Q: What are the two sequences?

A: The target is endoribonuclease YbeY from Rhizobiales bacterium UBA3134: MKPRPRRRPAGLQVEIMIDASGWGGLDDIEGLVEGAARAALHACGRPDTGEISVLLTDDQRLRALNLRYRNKDASTNVLSFAAATLPAAQTASQGVCGDIALAFGTIASEAAGEDKAIADHLRHLVIHGTLHLAGYDHENAADADAMEAIEITALASLGIANPYLVSHSESEA

The starting design is a 77-residue minibinder: MSLRNADGEEGGPPEFLTEPLTYVSTPSDDVAEYRDADGDLWRFERDPVSPNRTTVTITINGDPDLTYTFDVYAPRR

Here is the predicted structure of the unmutated complex.
Amino acid sequence: MKPRPRRRPAGLQVEIMIDASGWGGLDDIEGLVEGAARAALHACGRPDTGEISVLLTDDQRLRALNLRYRNKDASTNVLSFAAATLPAAQTASQGVCGDIALAFGTIASEAAGEDKAIADHLRHLVIHGTLHLAGYDHENAADADAMEAIEITALASLGIANPYLVSHSESEA
Amino acid sequence: MSLRNADGEEGGPPEFLTEPLTYVSTPSDDVAEYRDADGDLWRFERDPVSPNRTTVTITINGDPDLTYTFDVYAPRR
């Protein structure tokens, strides 16, 4: 069924679908995902309203989605499907609407390679995807810096260390 | 939003995101068009200013007033 505008509920609705078994190793995955999405909205000053659907899936599914929507036959960790969103500066008072899809295998592999908990990496990627739904982008250095600053703020509110300092300083190889 | 655990019954991916599409045309280097099983037109457009973003527009029943549009974003790298 094609996406349809839904009636707007009173607050933010985060619907989570899980279709890969690897996610079963994370405690309270629904709380992790919803908390990350809300943290992103609070960090960028958006109202806690709108509708976000999150698909927790596998690498095969994300590879298929990446090929279909971006013509790239490669796995990726996250894809975001933003309902026709204007730049964040033009939509700051509006609720968010869209979908986020996440690949367990890629996310687990990245977390291991960066020596971080899968739950922390997952929450960072949910924050990242939620900011795309809010109209943020990273196509140039200034936009990337602005988006990263909000990500750092959101992660700090969840007790997660700034991933850009640790990962960046360890990446000179 | 139609991203759901396949209605909780089979646990498969959301049908919308993986619906079979049949190629129609390539109107330009940055635009490709497909039809789904219902005959609705899907227009995939790469933004030349934002090459990591794809805009998808679905036109329902050939009616230009019945469209759904969304942007697809890749990760940072």
């Amino acid at each position: 069924m094609k996406p349809r505008p839904r009636r707007r509920p009173a607050g933010l609705q985060v619907e989570i679908m899980i279709d890969a078994s690897g996610w079963g190793g994370l405690d309270d995955i629904e709380g992790l995902v919803e908390g990350a999405a809300r943290a992103a909205l609070h960090a960028c000053g958006r109202p806690d309203t709108g509708e976000i659907s999150v698909l927790l899936t596998d690498d095969q599914r994300l590879r298929a989605l990446n090929l279909r929507y971006r013509n790239k036959d490669a796995s990726t960790n996250v894809l975001s499907f933003a309902a026709a969103t204007l730049p964040a500066a033009q939509t700051a008072s509006q609720g968010v609407c869209g979908d986020i899809a996440l690949a367990f295998g890629t996310i687990a592999s990245e977390a291991a390679g960066e020596d971080k908990a899968i739950a922390d990496h997952l929450r960072h990627l949910v924050i990242h995807g939620t900011l795309h739904l809010a109209g943020y982008d990273h196509e140039n250095a200034a936009d990337a810096d602005a988006m990263e600053a909000i990500e750092i703020t959101a992660l700090a509110s969840l007790g997660i260390a700034n991933p850009y300092l640790v990962s960046h300083s360890e990446s000179e190889a | 939003m139609s991203l759901r655990n396949a209605d909780g019954e089979e646990g498969g991916p959301p049908e919308f995101l993986t619906e079979p599409l049949t190629y129609v045309s390539t109107p330009s280097d940055d635009v490709a068009e497909y039809r789904d099983a219902d005959g609705d037109l899907w227009r995939f457009e790469r933004d030349p200013v934002s090459p990591n973003r794809t805009t998808v527009t679905i036109t329902i029943n050939g009616d230009p007033d019945l469209t759904y549009t969304f942007d697809v974003y890749a990760p940072r790298r």

Q: Where do they meet?

A: A binder strand pairs with the target's strand at Ser80 and Ala82, while a long N-terminal binder loop runs past the target helix carrying Arg68 and Tyr69. Every structure and outcome here is a computed prediction, not a laboratory measurement. Each step swaps binder residues in the parent, the best design so far.

Q: Is p.Tyr73Leu predicted to bind worse than the parent?

A: No, it is equivalent. Leucine keeps this strand position's backbone hydrogen bond to target Ser80 and its packing on His132, but gives up Ala82 and Asp137. The ring seems dispensable. The parent stays.

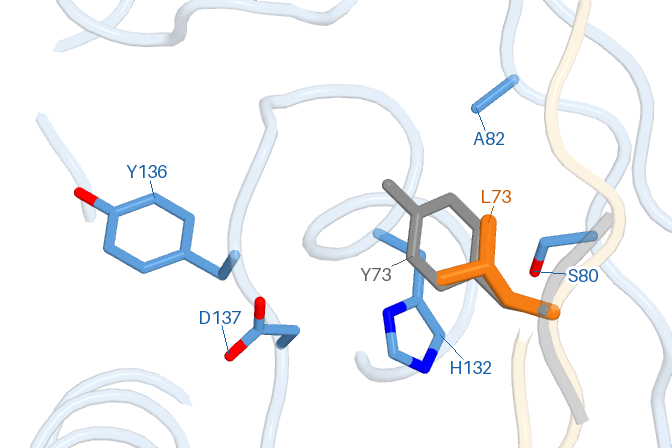
The p.Tyr73Leu swap near target Ser80, Ala82 and His132, with the old side chain gray, the new one orange and target residues blue. These views use one predicted model apiece and draw its polar contacts as dashes; the discussion ignores those that don't recur across predictions.

Q: Does p.Pro75Tyr improve predicted binding, or is it a liability?

A: It improves binding and is carried forward. Proline, just past the pairing strand, packs only on target Val78. With a shift in pose, tyrosine also reaches Asn77, His124, Leu125 and His128 and hydrogen-bonds to Tyr164. A long aromatic with a polar tip plausibly fills space that proline leaves empty.

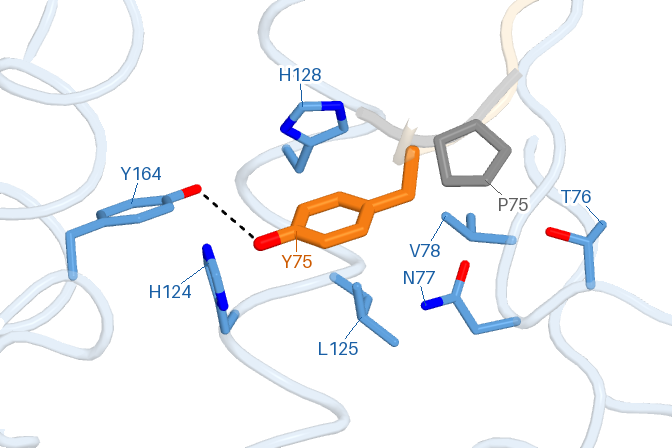
The p.Pro75Tyr swap with target Val78, His124, Leu125, His128 and Tyr164.

Q: How would p.Asp71Ser change the modelled interaction?

A: It likely wouldn't, so the parent stands. Serine loses packing on target Thr85 but retains the strand's hydrogen bond to Ala82, which needs only backbone atoms.

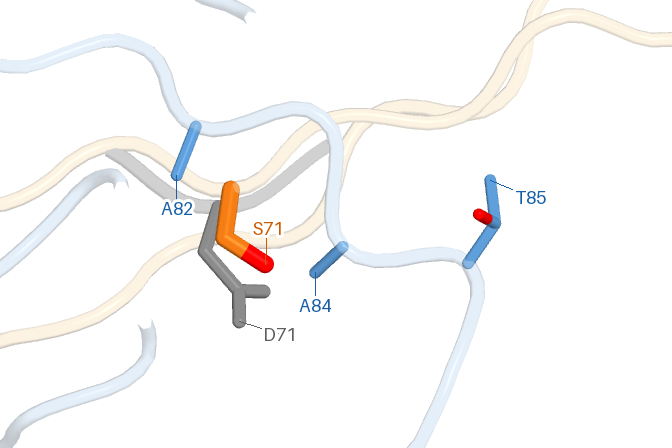
The p.Asp71Ser swap beside target Ala82, Ala84 and Thr85.

Q: Is p.Leu21Ala bad news for predicted binding?

A: Yes, very bad, and it is dropped. The loop's leucine lies against target Arg68, which alanine hardly reaches. The pose moves, and binder Val56 leaves target Tyr69. Leucine probably steadies the loop against arginine's nonpolar stem.

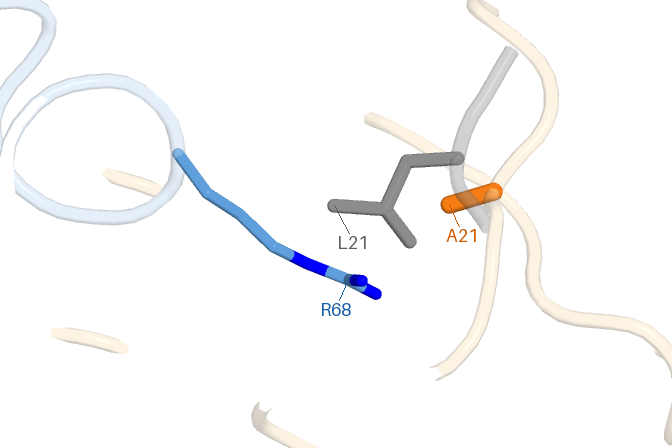
The p.Leu21Ala swap beside target Arg68.

Q: How is p.Glu10Arg with p.Asp71Glu expected to fare?

A: About equally, so neither is kept. Loop position 10 goes from no lasting contact to packing on target Glu51, while Glu71 keeps the Ala82 backbone bond and loses Thr85. The pose shifts without evident benefit.

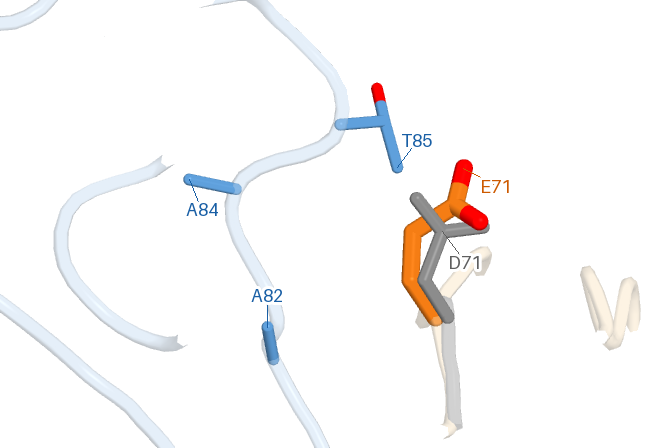
The p.Asp71Glu swap near target Ala82, Ala84 and Thr85.

Q: How does p.Pro20Lys with p.Tyr75Pro stack up in the predictions?

A: Far behind the parent, which stays. Position 20 only grazes target Arg68 either way. Pro75 retains just Val78, forfeiting the histidines, Leu125 and Tyr164. That undoes the earlier gain and is the likely cause, though lysine may contribute.

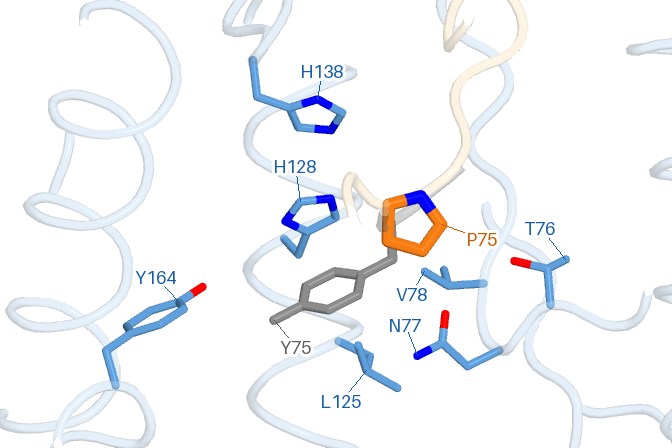
The p.Tyr75Pro swap with target Val78, Leu125, His128 and Tyr164.

Q: Is p.Val72Trp predicted to bind worse than the parent?

A: Yes, far worse, and it is rejected. The strand's valine nestles against target Tyr69, Arg70 and Phe81. Tryptophan yields no reliable pose, so its contacts are unknown, but it is probably too bulky for that space.

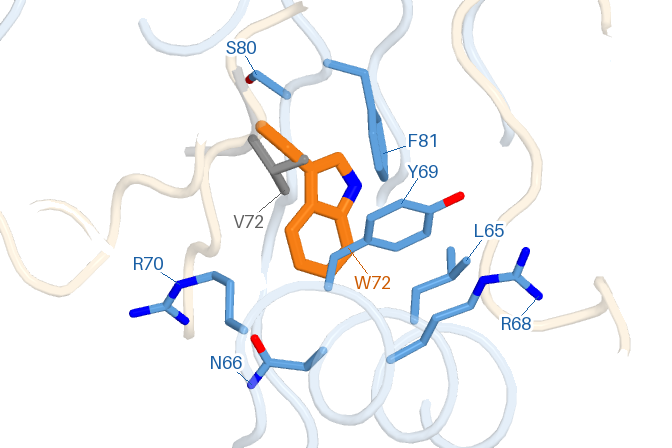
The p.Val72Trp variant laid onto the parent's pose, with target Tyr69, Arg70 and Phe81.

Q: Is p.Arg4Glu with p.Glu10Leu a predicted improvement or a liability?

A: Neither; it's neutral, and the parent remains. In the loop, Arg4 only brushes target Glu51 and Asp99. Glu4 forms a salt bridge with target Arg6 but sits near the like-charged Glu51, effects that may cancel. Leu10 merely skims target Leu55.

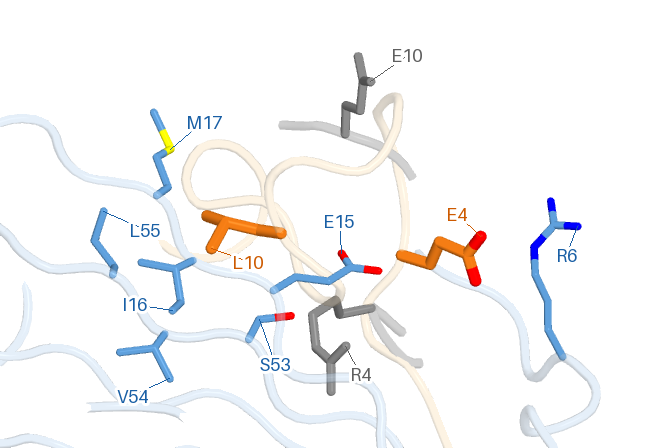
The p.Arg4Glu and p.Glu10Leu swaps with target Arg6, Met17 and Leu55.

Q: How would p.Arg4Glu with p.Leu21Glu change the modelled interaction?

A: It would weaken it greatly, so both are discarded. Neither glutamate holds a contact, the pose shifts, and binder Leu17 and Glu19 lose their backbone bonds to target Arg68. Since Glu4 was tolerated in another pairing and Ala21 was costly alone, losing leucine's packing on Arg68 is the likelier cause. An opposite charge appears to be no substitute.

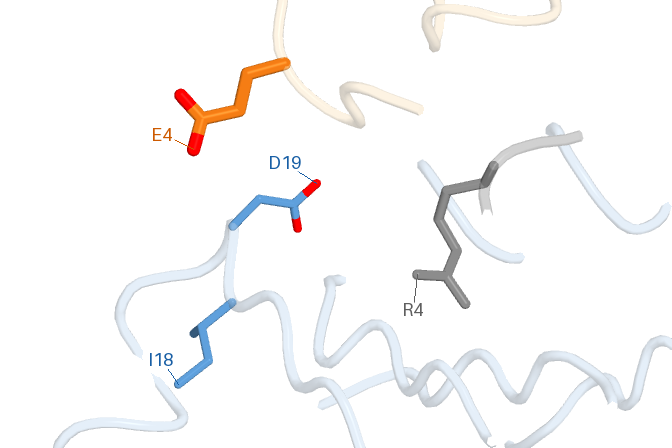
The p.Arg4Glu swap near target Ile18 and Asp19, with the old binder laid onto the new pose.

Q: Is p.Glu19Trp with p.Val72Asp bad news for predicted binding?

A: Yes, very, and the parent is kept. No trustworthy pose emerges. In the parent, Glu19 makes a backbone bond to target Arg68, and Val72 sits against Tyr69 and Phe81. Burying a charge among those rings could be costly, but the swaps cannot be separated.

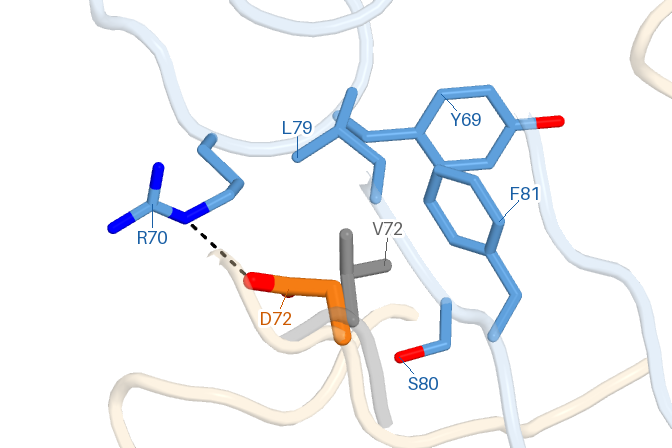
The p.Val72Asp swap with target Tyr69, Arg70 and Phe81.

Q: How is p.Thr69Gln expected to fare?

A: About equally, and it isn't kept. Threonine and glutamine at this strand position both make only glancing contact around target Ala83 and Thr85, so little seems at stake.

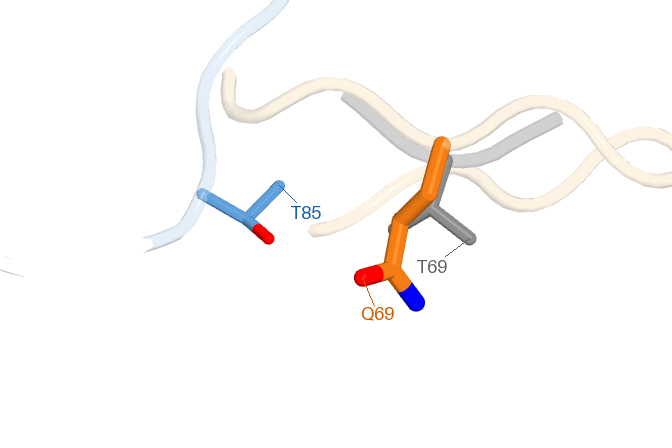
The p.Thr69Gln swap beside target Thr85.

Q: How does p.Glu9Arg stack up in the predictions?

A: Roughly level, leaving the parent unchanged. Neither loop residue engages the target steadily, which probably explains why reversing the charge matters little.

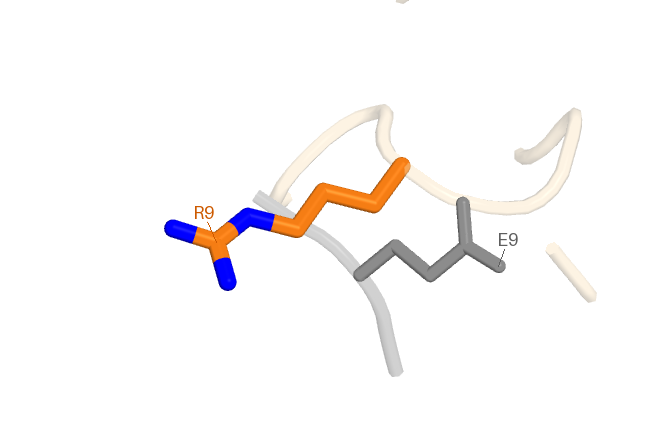
The p.Glu9Arg swap, with the old binder laid onto the new pose and no target residue close enough to draw.

Q: Is p.Met1Thr with p.Glu15Pro predicted to bind worse than the parent?

A: No, it is better, and both are carried forward. Position 1 stays marginal, moving from target Ala83 toward Glu51 and Ser53. Glu15 has no steady partner, whereas Pro15 packs on target Phe81 and Asp99 and makes a backbone bond to Tyr69. In the shifted pose, binder Phe16 settles onto target Leu55, Phe81 and Ile100. Proline may stiffen the loop favorably, though neither swap is tested alone.

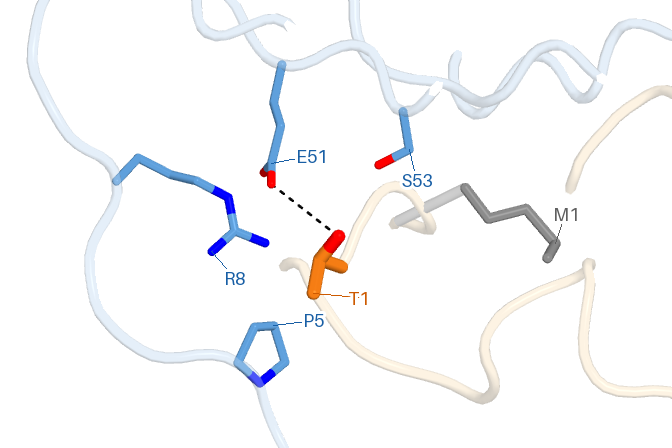
The p.Met1Thr swap near target Glu51 and Ser53, with the old binder laid onto the new pose.

Q: Does p.Glu19Asp improve predicted binding, or is it a liability?

A: Neither, so the parent stays. The shorter acid preserves the loop's backbone hydrogen bond to target Arg68, and side-chain length seems unimportant.

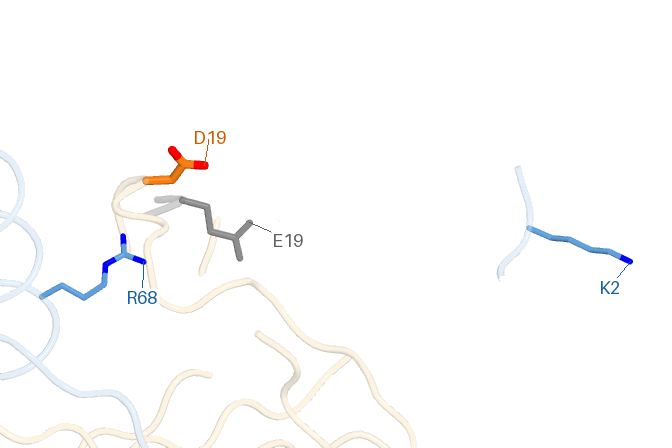
The p.Glu19Asp swap with target Lys2 and Arg68.

Q: How would p.Glu19Ser with p.Ala74Phe change the modelled interaction?

A: It would weaken it sharply, and both are dropped. Ser19 retains the backbone bond to target Arg68. Phe74, on the pairing strand, adds target Leu79 to alanine's contact with Arg70, but binder Val72 loses Arg70, and binder Arg76 nears the like-charged target Lys72. Crowding by the ring is plausible, although the lost charge at 19 could also matter.

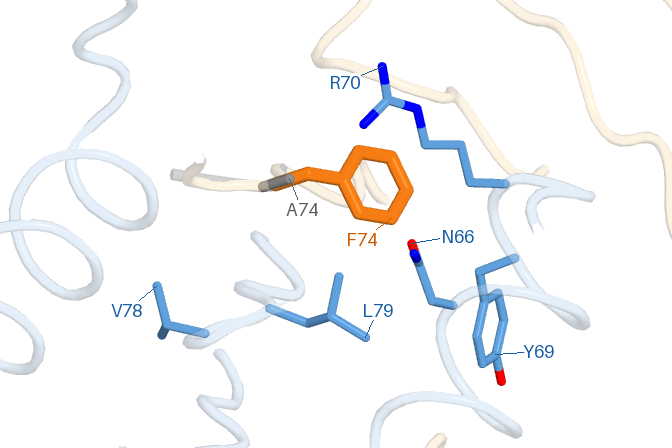
The p.Ala74Phe swap with target Arg70, Val78 and Leu79.

Q: Is p.Thr18Ala with p.Glu19Asp bad news for predicted binding?

A: No, it's good news, and this becomes the parent. Thr18 packs on target Arg68, whereas Ala18 hydrogen-bonds to it through the backbone, as position 19 still does. Binder Ser2 also gains target Phe81, Ala82 and Asp99. Asp19 alone was neutral, which points to alanine, at least in this pairing; its smaller size may let the loop settle.

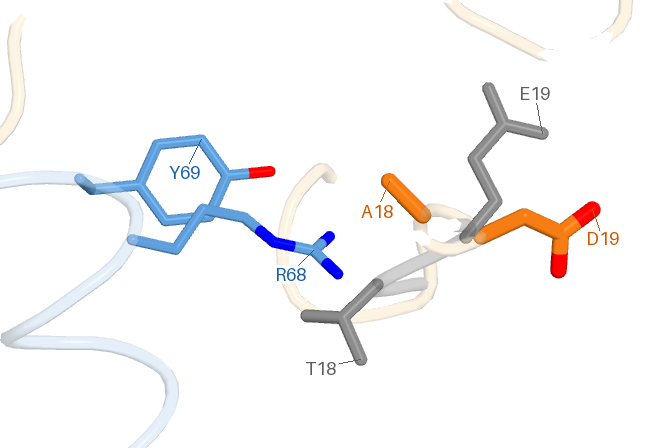
The p.Thr18Ala and p.Glu19Asp swaps near target Arg68 and Tyr69, with the old binder laid onto the new pose.

Q: How is p.Thr1Met with p.Asp71Glu expected to fare?

A: It fares worse, and neither is kept. Thr1 lightly touches target Glu51, Cys97, Gly98 and Asp99; methionine brushes only Asp99, and binder Ser2 loses its new contacts. Glu71 keeps the Ala82 backbone bond and was tolerated in an earlier pairing, so methionine disturbing the N-terminus is the likelier explanation.

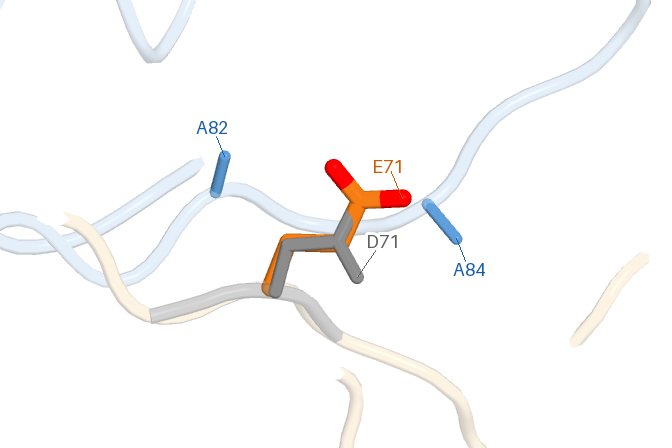
The p.Asp71Glu swap beside target Ala82 and Ala84.

Q: Which design comes out best?

A: The one carrying p.Met1Thr, p.Glu15Pro, p.Thr18Ala, p.Glu19Asp and p.Pro75Tyr. It has a confidently modelled interface and is predicted to bind far better than the start: TSLRNADGEEGGPPPFLADPLTYVSTPSDDVAEYRDADGDLWRFERDPVSPNRTTVTITINGDPDLTYTFDVYAYRR

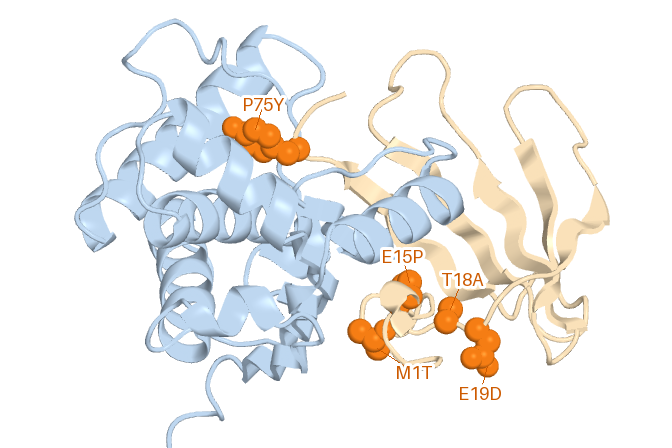
The final complex, with the target pale blue, the binder pale orange and side chains that differ from the start as orange spheres.

Q: What does this target want from a binder?

A: The predictions favor a strand paired with target Ser80, Ala82 and Ala84, with compact, nonpolar Val72 against target Tyr69 and Phe81, small Ala74 beside Arg70, and aromatic Tyr75 reaching His124, Leu125, His128 and Tyr164. In the loop, they favor Pro15 and Phe16 over the target's nonpolar patch around Phe81, backbone bonds from Ala18 and Asp19 to Arg68, and hydrophobic Leu21. Binder positions 9, 10, 69, 71 and 73 look tolerant of the changes tried.

They disfavor tryptophan at binder position 72, alanine at 21 and proline at 75. Less certainly, because these came in pairs, they argue against an acid at 21 or 72, a large ring at 74, and restoring methionine at 1.